Target, the ribonuclease VapC from Methylobacteriaceae: MPSDAVPVAGRVFVDTNVFLYARDDRFPEKQAMARHWLEVLADRGLIVVSPQVLGELHAVILRGRLPIDPEDAQQTTLPLEEWSEGATDLALVGDAWSLWEQTRFQWWDCVILGSAIRAGCRFLLSEDYQHGREVEGMTIVNPFRALPESIFANS

Starting design, a 68-residue minibinder: DNSELEKLLKEFRESAESGGGSSDEDAERLLNRLRLLLFWNGDEYEEVFIELRHFRRRRRRRRRRRRQ

Here is the predicted structure of the unmutated complex.
């Protein structure tokens, strides 16, 4: 059992793009799917992010890529802070280097993988990688190719 | 425009007001759902954000029960 009373079947690290689609009216079908995933995960207390995810959300909002006033970037991301775990420290940089050697993913994606693995996440929810790929015991799930029920079949 | 947001906020206020330690996990689920709705419907953030900070201060006091 993890150290601090989180009795969950498996936590899910949520990549930045899932939150971006949840706010992106240009892609209404992906928006609906992203929101559905987030609602199911939130109800079960399974969402994990990292300071990097929050920073990437800030950057996207500040660049004007979403229908969000740039001056609202901090307030928009603030509700998500309680789901952030870990720090971007030197140990994470080292872990990301090892993941780069294994995967040859882009560098900042390796940092995301490292954050998710360090947090003990069972799944990484992201459109970007190969759906179904396992990295160090964590399974990558594309929210647009699978429904939440497919990874929570506790039946 | 989100009646779901208003409903969840009402439920959250009621849960926080009753305050029992055994209801903390139910309050956490409501809070998690509310965090999402604030993220994508954030026009009315300031009043709700203040309430979230009040709730966090009260939760800090109750978490002392986990010293053991």
């Amino acid at each position: 059992m993890p150290s601090d009373a989180v009795p969950v079947a498996g936590r899910v690290f949520v990549d930045t793009n899932v939150f971006l689609y949840a706010r992106d009216d240009r892609f209404p079908e992906k928006q609906a799917m992203a929101r559905h995933w987030l609602e199911v995960l939130a109800d079960r207390g399974l969402i994990v992010v990292s300071p990097q995810v929050l920073g990437e959300l800030h950057a996207v909002i500040l660049r004007g890529r979403l229908p969000i006033d740039p001056e609202d970037a901090q307030q928009t991301t603030l509700p998500l802070e309680e789901w952030s775990e870990g720090a971007t420290d030197l140990a994470l940089v080292g872990d990301a280097w090892s993941l780069w050697e294994q995967t040859r993913f882009q560098w900042w994606d390796c940092v995301i993988l490292g954050s998710a693995i360090r947090a003990g996440c069972r799944f990484l929810l992201s459109e970007d990688y190969q759906h179904g790929r396992e990295v160090e015991g964590m399974t990558i799930v594309n929210p647009f190719r699978a429904l939440p029920e497919s990874i929570f079949a506790n039946s | 425009d989100n009646s779901e947001l208003e409903k969840l906020l009402k439920e959250f206020r009621e849960s926080a007001e009753s305050g029992g330690g055994s209801s903390d996990e139910d309050a956490e689920r409501l809070l998690n759902r509310l965090r999402l709705l604030l993220f994508w419907n954030g026009d009315e953030y300031e009043e709700v954000f203040i309430e979230l900070r009040h709730f966090r201060r009260r939760r800090r006091r109750r978490r002392r029960r986990r010293r053991q």

The site was a largely helical surface of VapC, where the nonpolar Phe19, Leu38, Leu78, Pro79, Leu80 and Trp83 lay among the charged Arg23, Arg35, Glu39, Asp43 and Glu82. The starting binder met it mainly through helix 2, with further contacts from helix 3. All structures and binding effects described here were computed, and none was measured. Each trial was compared with the parent sequence, meaning the best design up to that point, and edits always refer to the binder.

Trial 1 introduced Y45T/R63F. Neither Tyr45, in the loop after helix 2, nor Arg63, in helix 3, had a steady contact with the target. Computed binding stayed about level, and the parent sequence was retained. The replacements also made no lasting contact, which probably explains why such different side chains were tolerated.

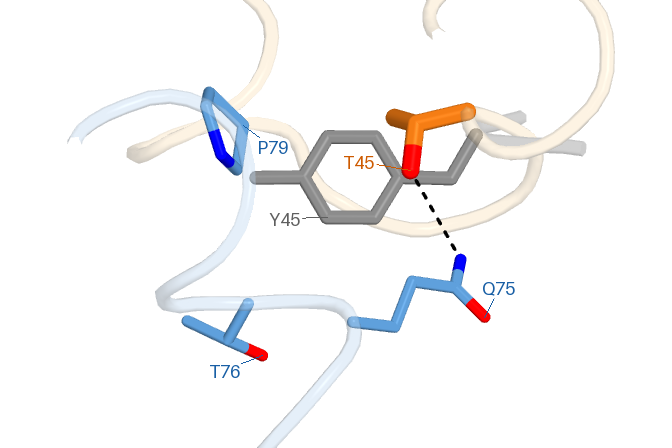
Y45T near target Gln75, Thr76 and Pro79, with the old side chain in gray, the new one in orange and target residues in blue. Throughout, dashed lines are the polar contacts of just the one model drawn; some don't hold up in repeat predictions, and the text doesn't count them.

Trial 2 combined R29E/R35Q/E46D. In helix 2, binder Arg29 grazed target Asp43 and binder Arg35 lay against target Pro79, Glu82 and Trp83; Glu46, in helix 3, brushed target Gln75. The variant was a far poorer predicted binder and was discarded. It could not be placed reliably on the target. Removing two positive charges and adding a negative one beside an acidic surface may have been responsible.

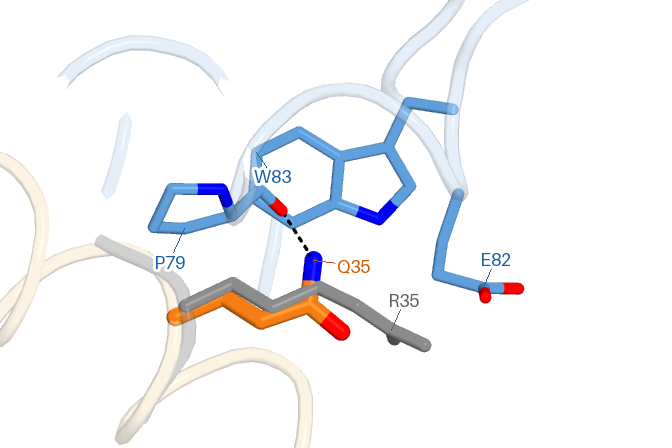
R35Q with target Pro79, Glu82 and Trp83.

Trial 3 tested R33N/L36H/E46M. Binder Arg33, in helix 2, formed salt bridges with target Glu39 and Asp43, while Leu36, a turn further on, nestled among target Leu38, Glu39, Ala42 and Trp83. Binder Glu46 had only its light contact with target Gln75. Computed binding went down sharply, and the edits were dropped. No dependable binding arrangement emerged. Asparagine cannot form salt bridges, and polar histidine plausibly suited the leucine's mostly nonpolar surroundings badly.

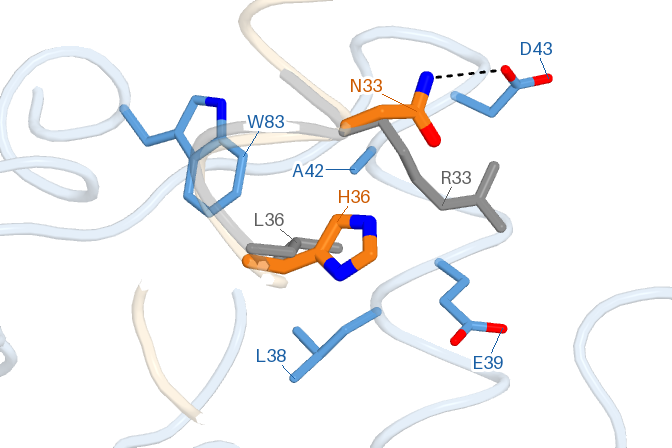
L36H and R33N with target Leu38, Glu39, Ala42, Asp43 and Trp83.

Trial 4 applied R35L/L38V/F39D, all in helix 2. Binder Arg35 and Leu38 both touched target Pro79, the arginine also reaching Glu82 and Trp83. Binder Phe39 sat among target Phe19, Arg23, Thr76 and Leu80, with a backbone hydrogen bond to Arg23. This was a poorer predicted binder and was not kept. Its position on the target was uncertain. A small charged group in place of a well-enclosed aromatic ring was a likely cause, although the edits were not separated.

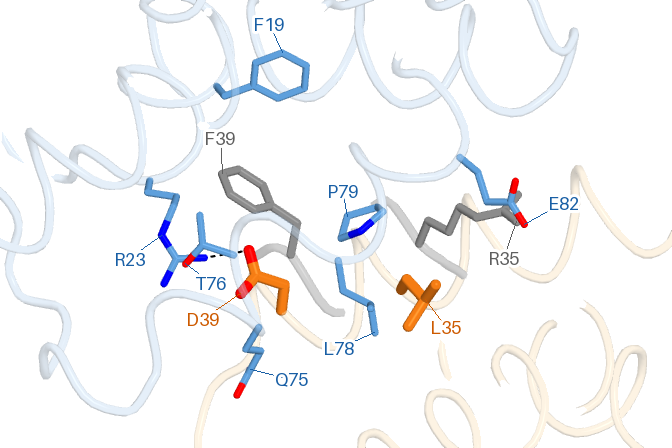
F39D and R35L with target Phe19, Arg23, Gln75, Thr76, Leu78, Pro79 and Glu82.

In trial 5, R29M/F39Y/R56H altered the binder arginine skimming target Asp43, the enclosed phenylalanine, and a helix 3 arginine that formed a salt bridge with target Glu82. Computed binding was essentially unchanged, so the parent sequence stood. Binder Met29 still skimmed target Asp43, and His56 touched target Glu82 without the salt bridge. Binder Tyr39 preserved the ring's contacts and added a hydrogen bond to the backbone of target Phe19, suggesting that the pocket accepted either aromatic residue.

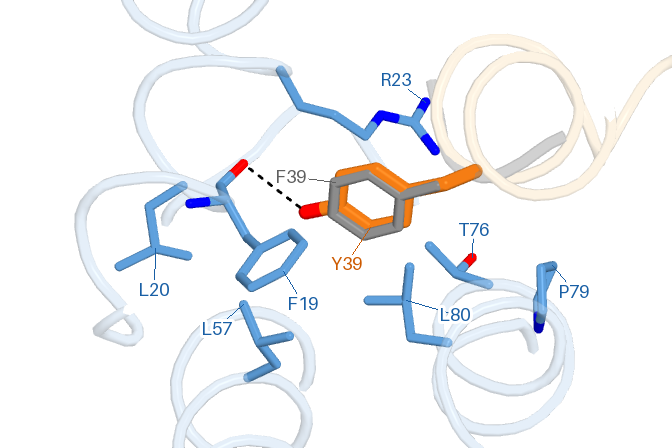
F39Y with target Phe19, Leu20, Arg23, Leu57, Thr76, Pro79 and Leu80.

Trial 6 paired R35L/W40Y. Binder Arg35 rested on target Pro79, Glu82 and Trp83, and Trp40, late in helix 2, spanned target Ala22, Arg35, Leu38 and Glu39. The modelled interface improved, and the variant became the parent sequence. Binder Leu35 kept the arginine's partners, whereas Tyr40 leaned only on target Arg35. Binder Asp43 gained a backbone hydrogen bond to target Gln75, and binder Phe49 and Arg56 made new contacts with target Glu82, though binder Asn32 lost some packing against target Trp83. Leucine may have matched the proline and tryptophan rings better, but the tyrosine could also have contributed.

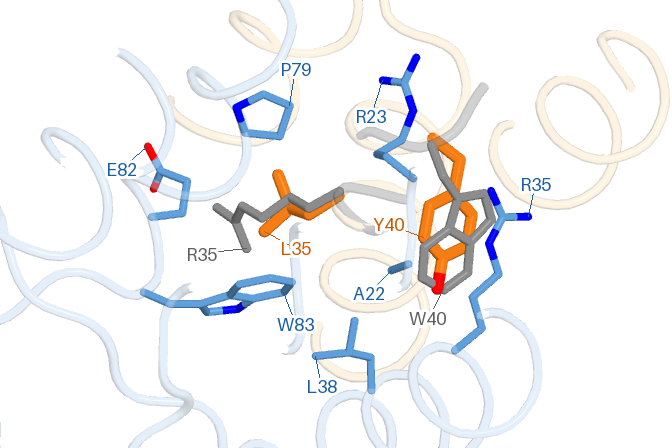
W40Y and R35L with target Ala22, Arg23, Arg35, Leu38, Pro79, Glu82 and Trp83.

Trial 7 made the edits E44D/E46P/F49V. Binder Glu44, in the loop, brushed target Gln75. In helix 3, Glu46 now had no steady partner, and Phe49 covered target Leu78, Pro79 and Glu82. Computed binding went up, and all three edits were carried forward. Binder Asp44 settled against target Gln75, Pro46 grazed target Leu78, and Val49 retained target Leu78 and Pro79; binder Asp43 lost its hydrogen bond to target Gln75. A compact nonpolar residue apparently sufficed at position 49, and proline may have suited the start of the helix.

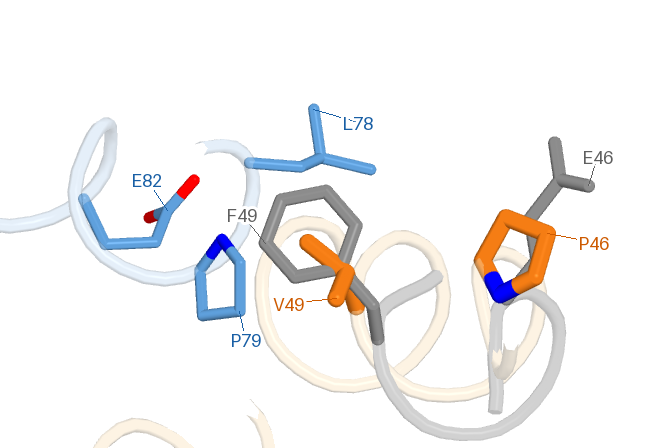
F49V and E46P with target Leu78, Pro79 and Glu82.

Trial 8 examined N41D/R56P. Binder Asn41, at the end of helix 2, had no steady target contact, while Arg56 held target Glu82 through a salt bridge and a hydrogen bond to its backbone. The modelled interface deteriorated, and the parent sequence was kept. Neither new residue engaged the target. Binder Arg53 also lost Glu82, although Arg57 formed a salt bridge with it. Proline inside helix 3 probably disturbed the helix as well as removing a charge.

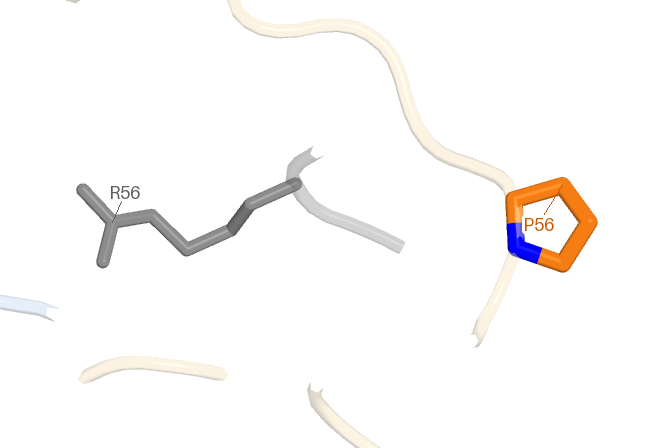
R56P, with the old binder laid onto the new pose and no target residue close enough to be drawn.

Trial 9 brought together R29P/Y40D/G42H. Binder Arg29 lay against target Asp43, and the backbone of loop residue Gly42 bonded to target Gln75. Binder Tyr40 now hydrogen-bonded through its backbone to target Arg23, and both rested on target Arg35 and bonded to its backbone. Computed binding fell steeply, and the variant was set aside. Binder Asp40 made a salt bridge with target Arg35 and Arg53 reached target Leu78, but those hydrogen bonds disappeared and Pro29 only grazed target Asp43. A proline within helix 2, or the loss of the loop's flexible glycine, may have distorted the backbone.

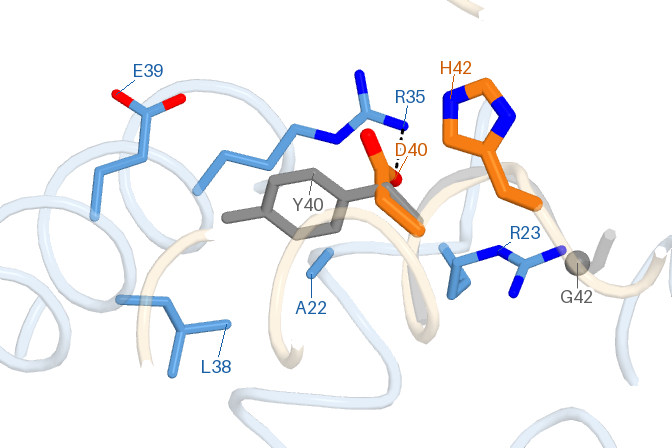
Y40D and G42H with target Ala22, Arg23, Arg35, Leu38 and Glu39.

Trial 10, R29L/R33L, replaced two helix 2 arginines that both leaned on target Asp43. The result was a much poorer predicted binder and was not adopted. The complex had no trustworthy arrangement. Since methionine at binder position 29 had been tolerated in trial 5, the acidic patch probably needed at least one positive residue opposite it.

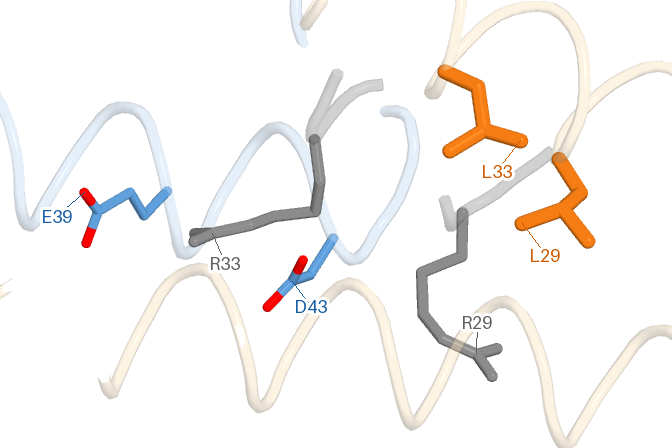
R33L and R29L with target Glu39 and Asp43, the variant laid onto the earlier design's pose.

Trial 11 comprised N32Y/L35V/R56H. Binder Asn32, in helix 2, hydrogen-bonded to target Trp83 and the backbone of Ala42. Binder Leu35 covered target Pro79, Glu82 and Trp83, and Arg56 paired with Glu82. Computed binding went down, leaving the parent sequence in place. Binder Tyr32 spread over target Ala42, Gly45, Glu82 and Trp83, Val35 added target Leu80, and His56 hydrogen-bonded to target Glu82. The broader contact apparently did not make up for losing the asparagine's hydrogen bonds and the salt bridges from binder positions 53 and 56.

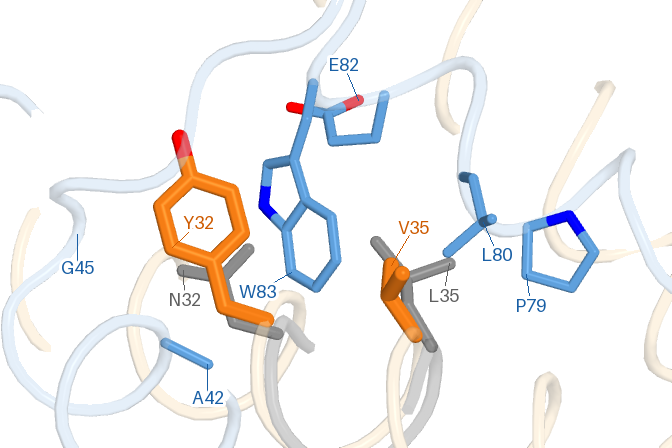
N32Y and L35V with target Ala42, Gly45, Pro79, Leu80, Glu82 and Trp83.

Trial 12 tested R33K/D43G/R56P. Binder Arg33 touched target Asp43, the binder's own Asp43 brushed target Gln75 from the loop, and Arg56 held target Glu82. The modelled interface deteriorated, and none of the edits was retained. The binder shifted, bringing its Phe39 against target Leu57 and its Gly43 near target Asp72 and Gln75. Binder Lys33 formed a salt bridge with target Asp43, but Pro56 had no partner, again suggesting a cost for proline there.

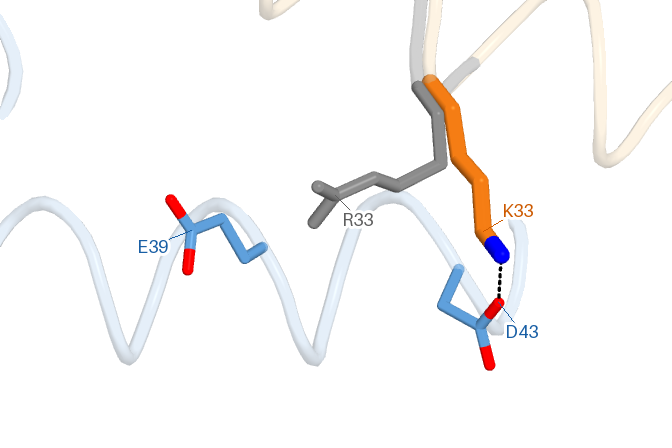
R33K with target Glu39 and Asp43.

Trial 13 used R33K/L35A/D43L, changing the same binder Arg33 and Asp43 along with the leucine over target Pro79, Glu82 and Trp83. This variant was a poorer predicted binder and went no further. Binder Lys33 and Leu43 only skimmed the target, and Ala35 no longer reached target Glu82. Binder Arg56 lost its salt bridge and lay on target Trp83, while binder Arg63 approached the like-charged target Arg11. Alanine may have been too small to maintain the fit.

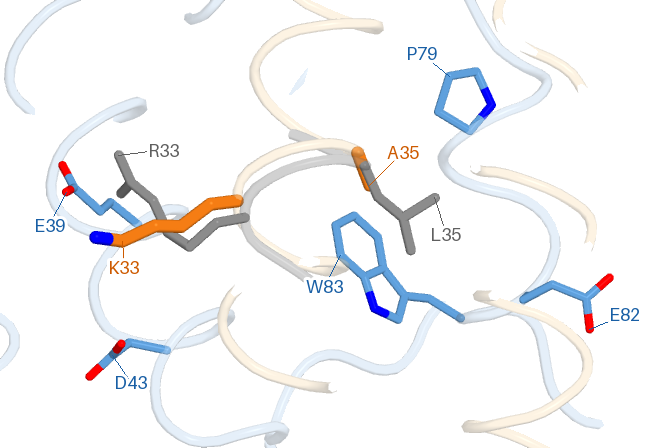
L35A and R33K with target Glu39, Asp43, Pro79, Glu82 and Trp83.

Trial 14, F39A/R56G, shortened the binder residue enclosed by target Phe19, Arg23, Thr76 and Leu80 and the arginine paired with target Glu82. Computed binding dropped substantially, so the parent sequence remained. Binder Ala39 kept only its backbone hydrogen bond to target Arg23, Gly56 scarcely reached target Glu82, and Arg53 lost that partner. New contacts, including a salt bridge from binder Asp43 to target Arg23, seemingly could not offset the emptied pocket and lost charge pairs.

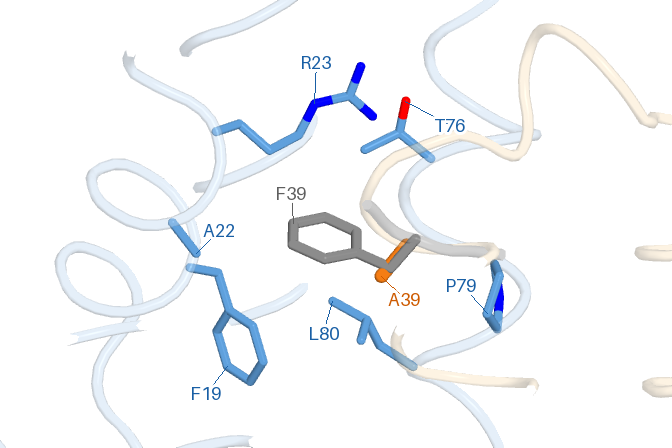
F39A with target Phe19, Ala22, Arg23, Thr76, Pro79 and Leu80.

Trial 15 introduced S3E/A16R/V48I. Binder Ser3 and Ala16, in helix 1, and Val48, in helix 3, had no steady target contacts. Computed binding went down, and the edits were discarded. The new residues also stayed clear of the target, so the contacts did not explain the result.

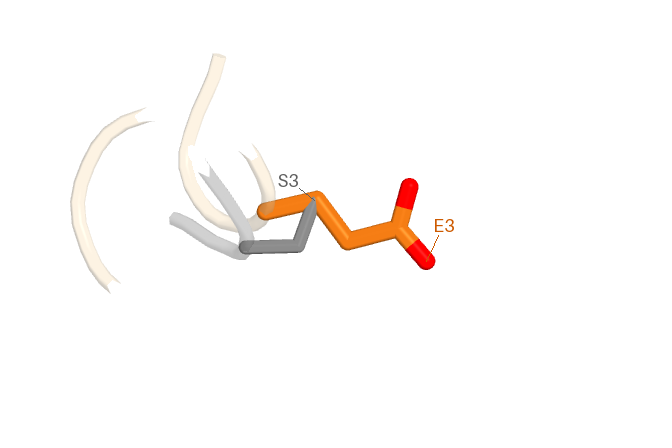
S3E, with no target residue close enough to be drawn.

Trial 16 combined G20T/L38M/P46R. Binder Gly20, in the loop before helix 2, had no target partner, Leu38 rested on target Pro79, and Pro46 grazed target Leu78. The variant was a better predicted binder and became the parent sequence. Binder Thr20 stayed off the target, Met38 kept target Pro79, and Arg46 lay more fully against target Leu78. The arginine's long aliphatic stem may have helped cover that leucine, although its effect was not isolated.

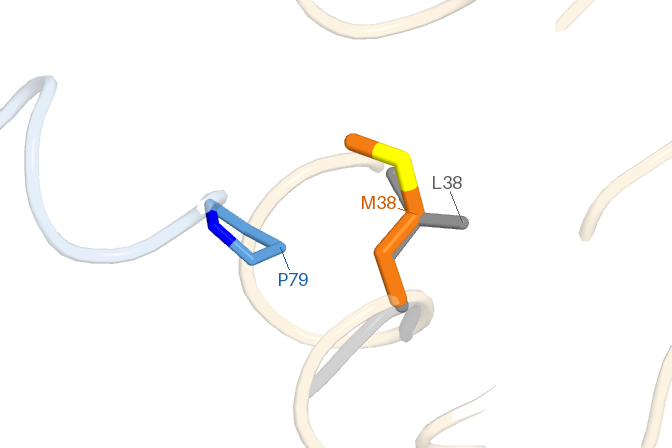
L38M with target Pro79.

Trial 17 made the edits K7R/G19Q/V48I, in helix 1, the following loop and helix 3, where none of the old residues steadily touched the target. The modelled interface neither improved nor deteriorated appreciably, and the parent sequence was unchanged. No new contacts formed, consistent with these positions lying outside the interface.

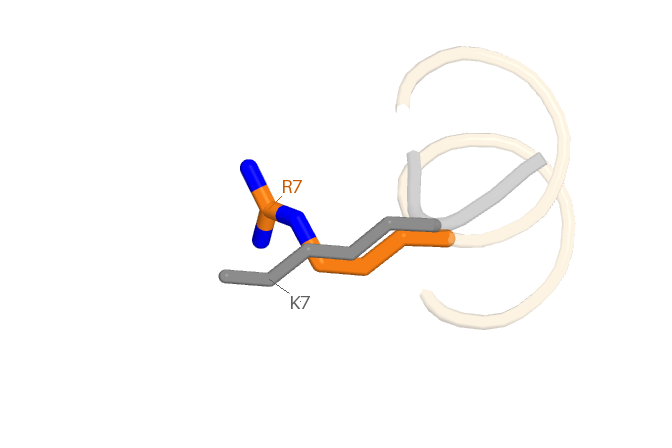
K7R, with no target residue near enough to be drawn.

Trial 18 applied A16R/G21E/R57V, with one edit in each helix, all at positions lacking a steady target partner. Computed binding held roughly constant, and the variant was not adopted. The replacements made no lasting contacts, and binder Arg29 lost its contact with target Asp43 at little apparent cost.

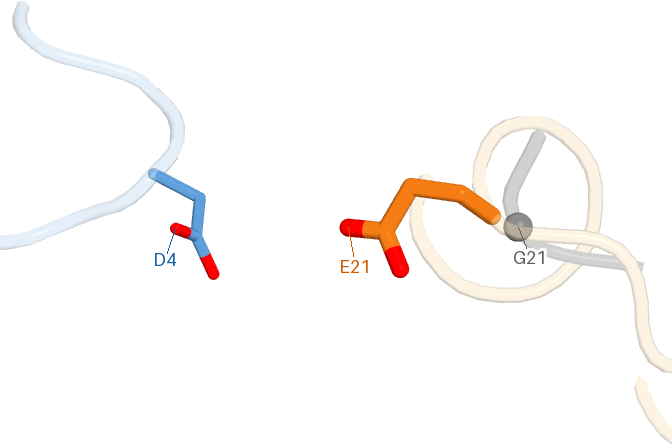
G21E with target Asp4.

The best design overall came from trial 16 and differed from the start by G20T/R35L/L38M/W40Y/E44D/E46R/F49V. It was a far better predicted binder than the starting design, and its interface was modelled with confidence.

Final design: DNSELEKLLKEFRESAESGTGSSDEDAERLLNRLLLLMFYNGDDYREVVIELRHFRRRRRRRRRRRRQ

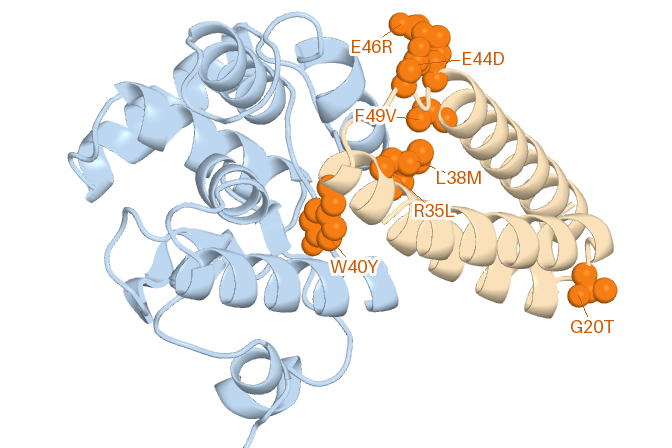
The whole final complex, with the target in pale blue, the binder in pale orange and side chains that differ from the start as orange spheres.

Although edits were always tested in groups, the predictions favored a nonpolar core on helix 2. This comprised an aromatic ring at binder position 39 among target Phe19, Arg23, Thr76 and Leu80, leucine at 35 over target Pro79 and Trp83, and leucine at 36 against target Leu38 and Trp83. Binder Met38, Val49 and Arg46 covered target Leu78 and Pro79. Around this core, the favored design placed binder Asn32 to hydrogen-bond with target Trp83, Tyr40 against target Arg35, and Gly42 to bond through its backbone to target Gln75. Positive residues faced the target's acids, with binder Arg29 and Arg33 at Asp43, Arg53 at Glu81 and Glu82, and Arg56 at Glu82. The predictions argued against small or charged residues at binder position 39, alanine at 35, histidine at 36, removing both positive charges at 29 and 33, and proline or glycine within the interface helices at positions such as 56.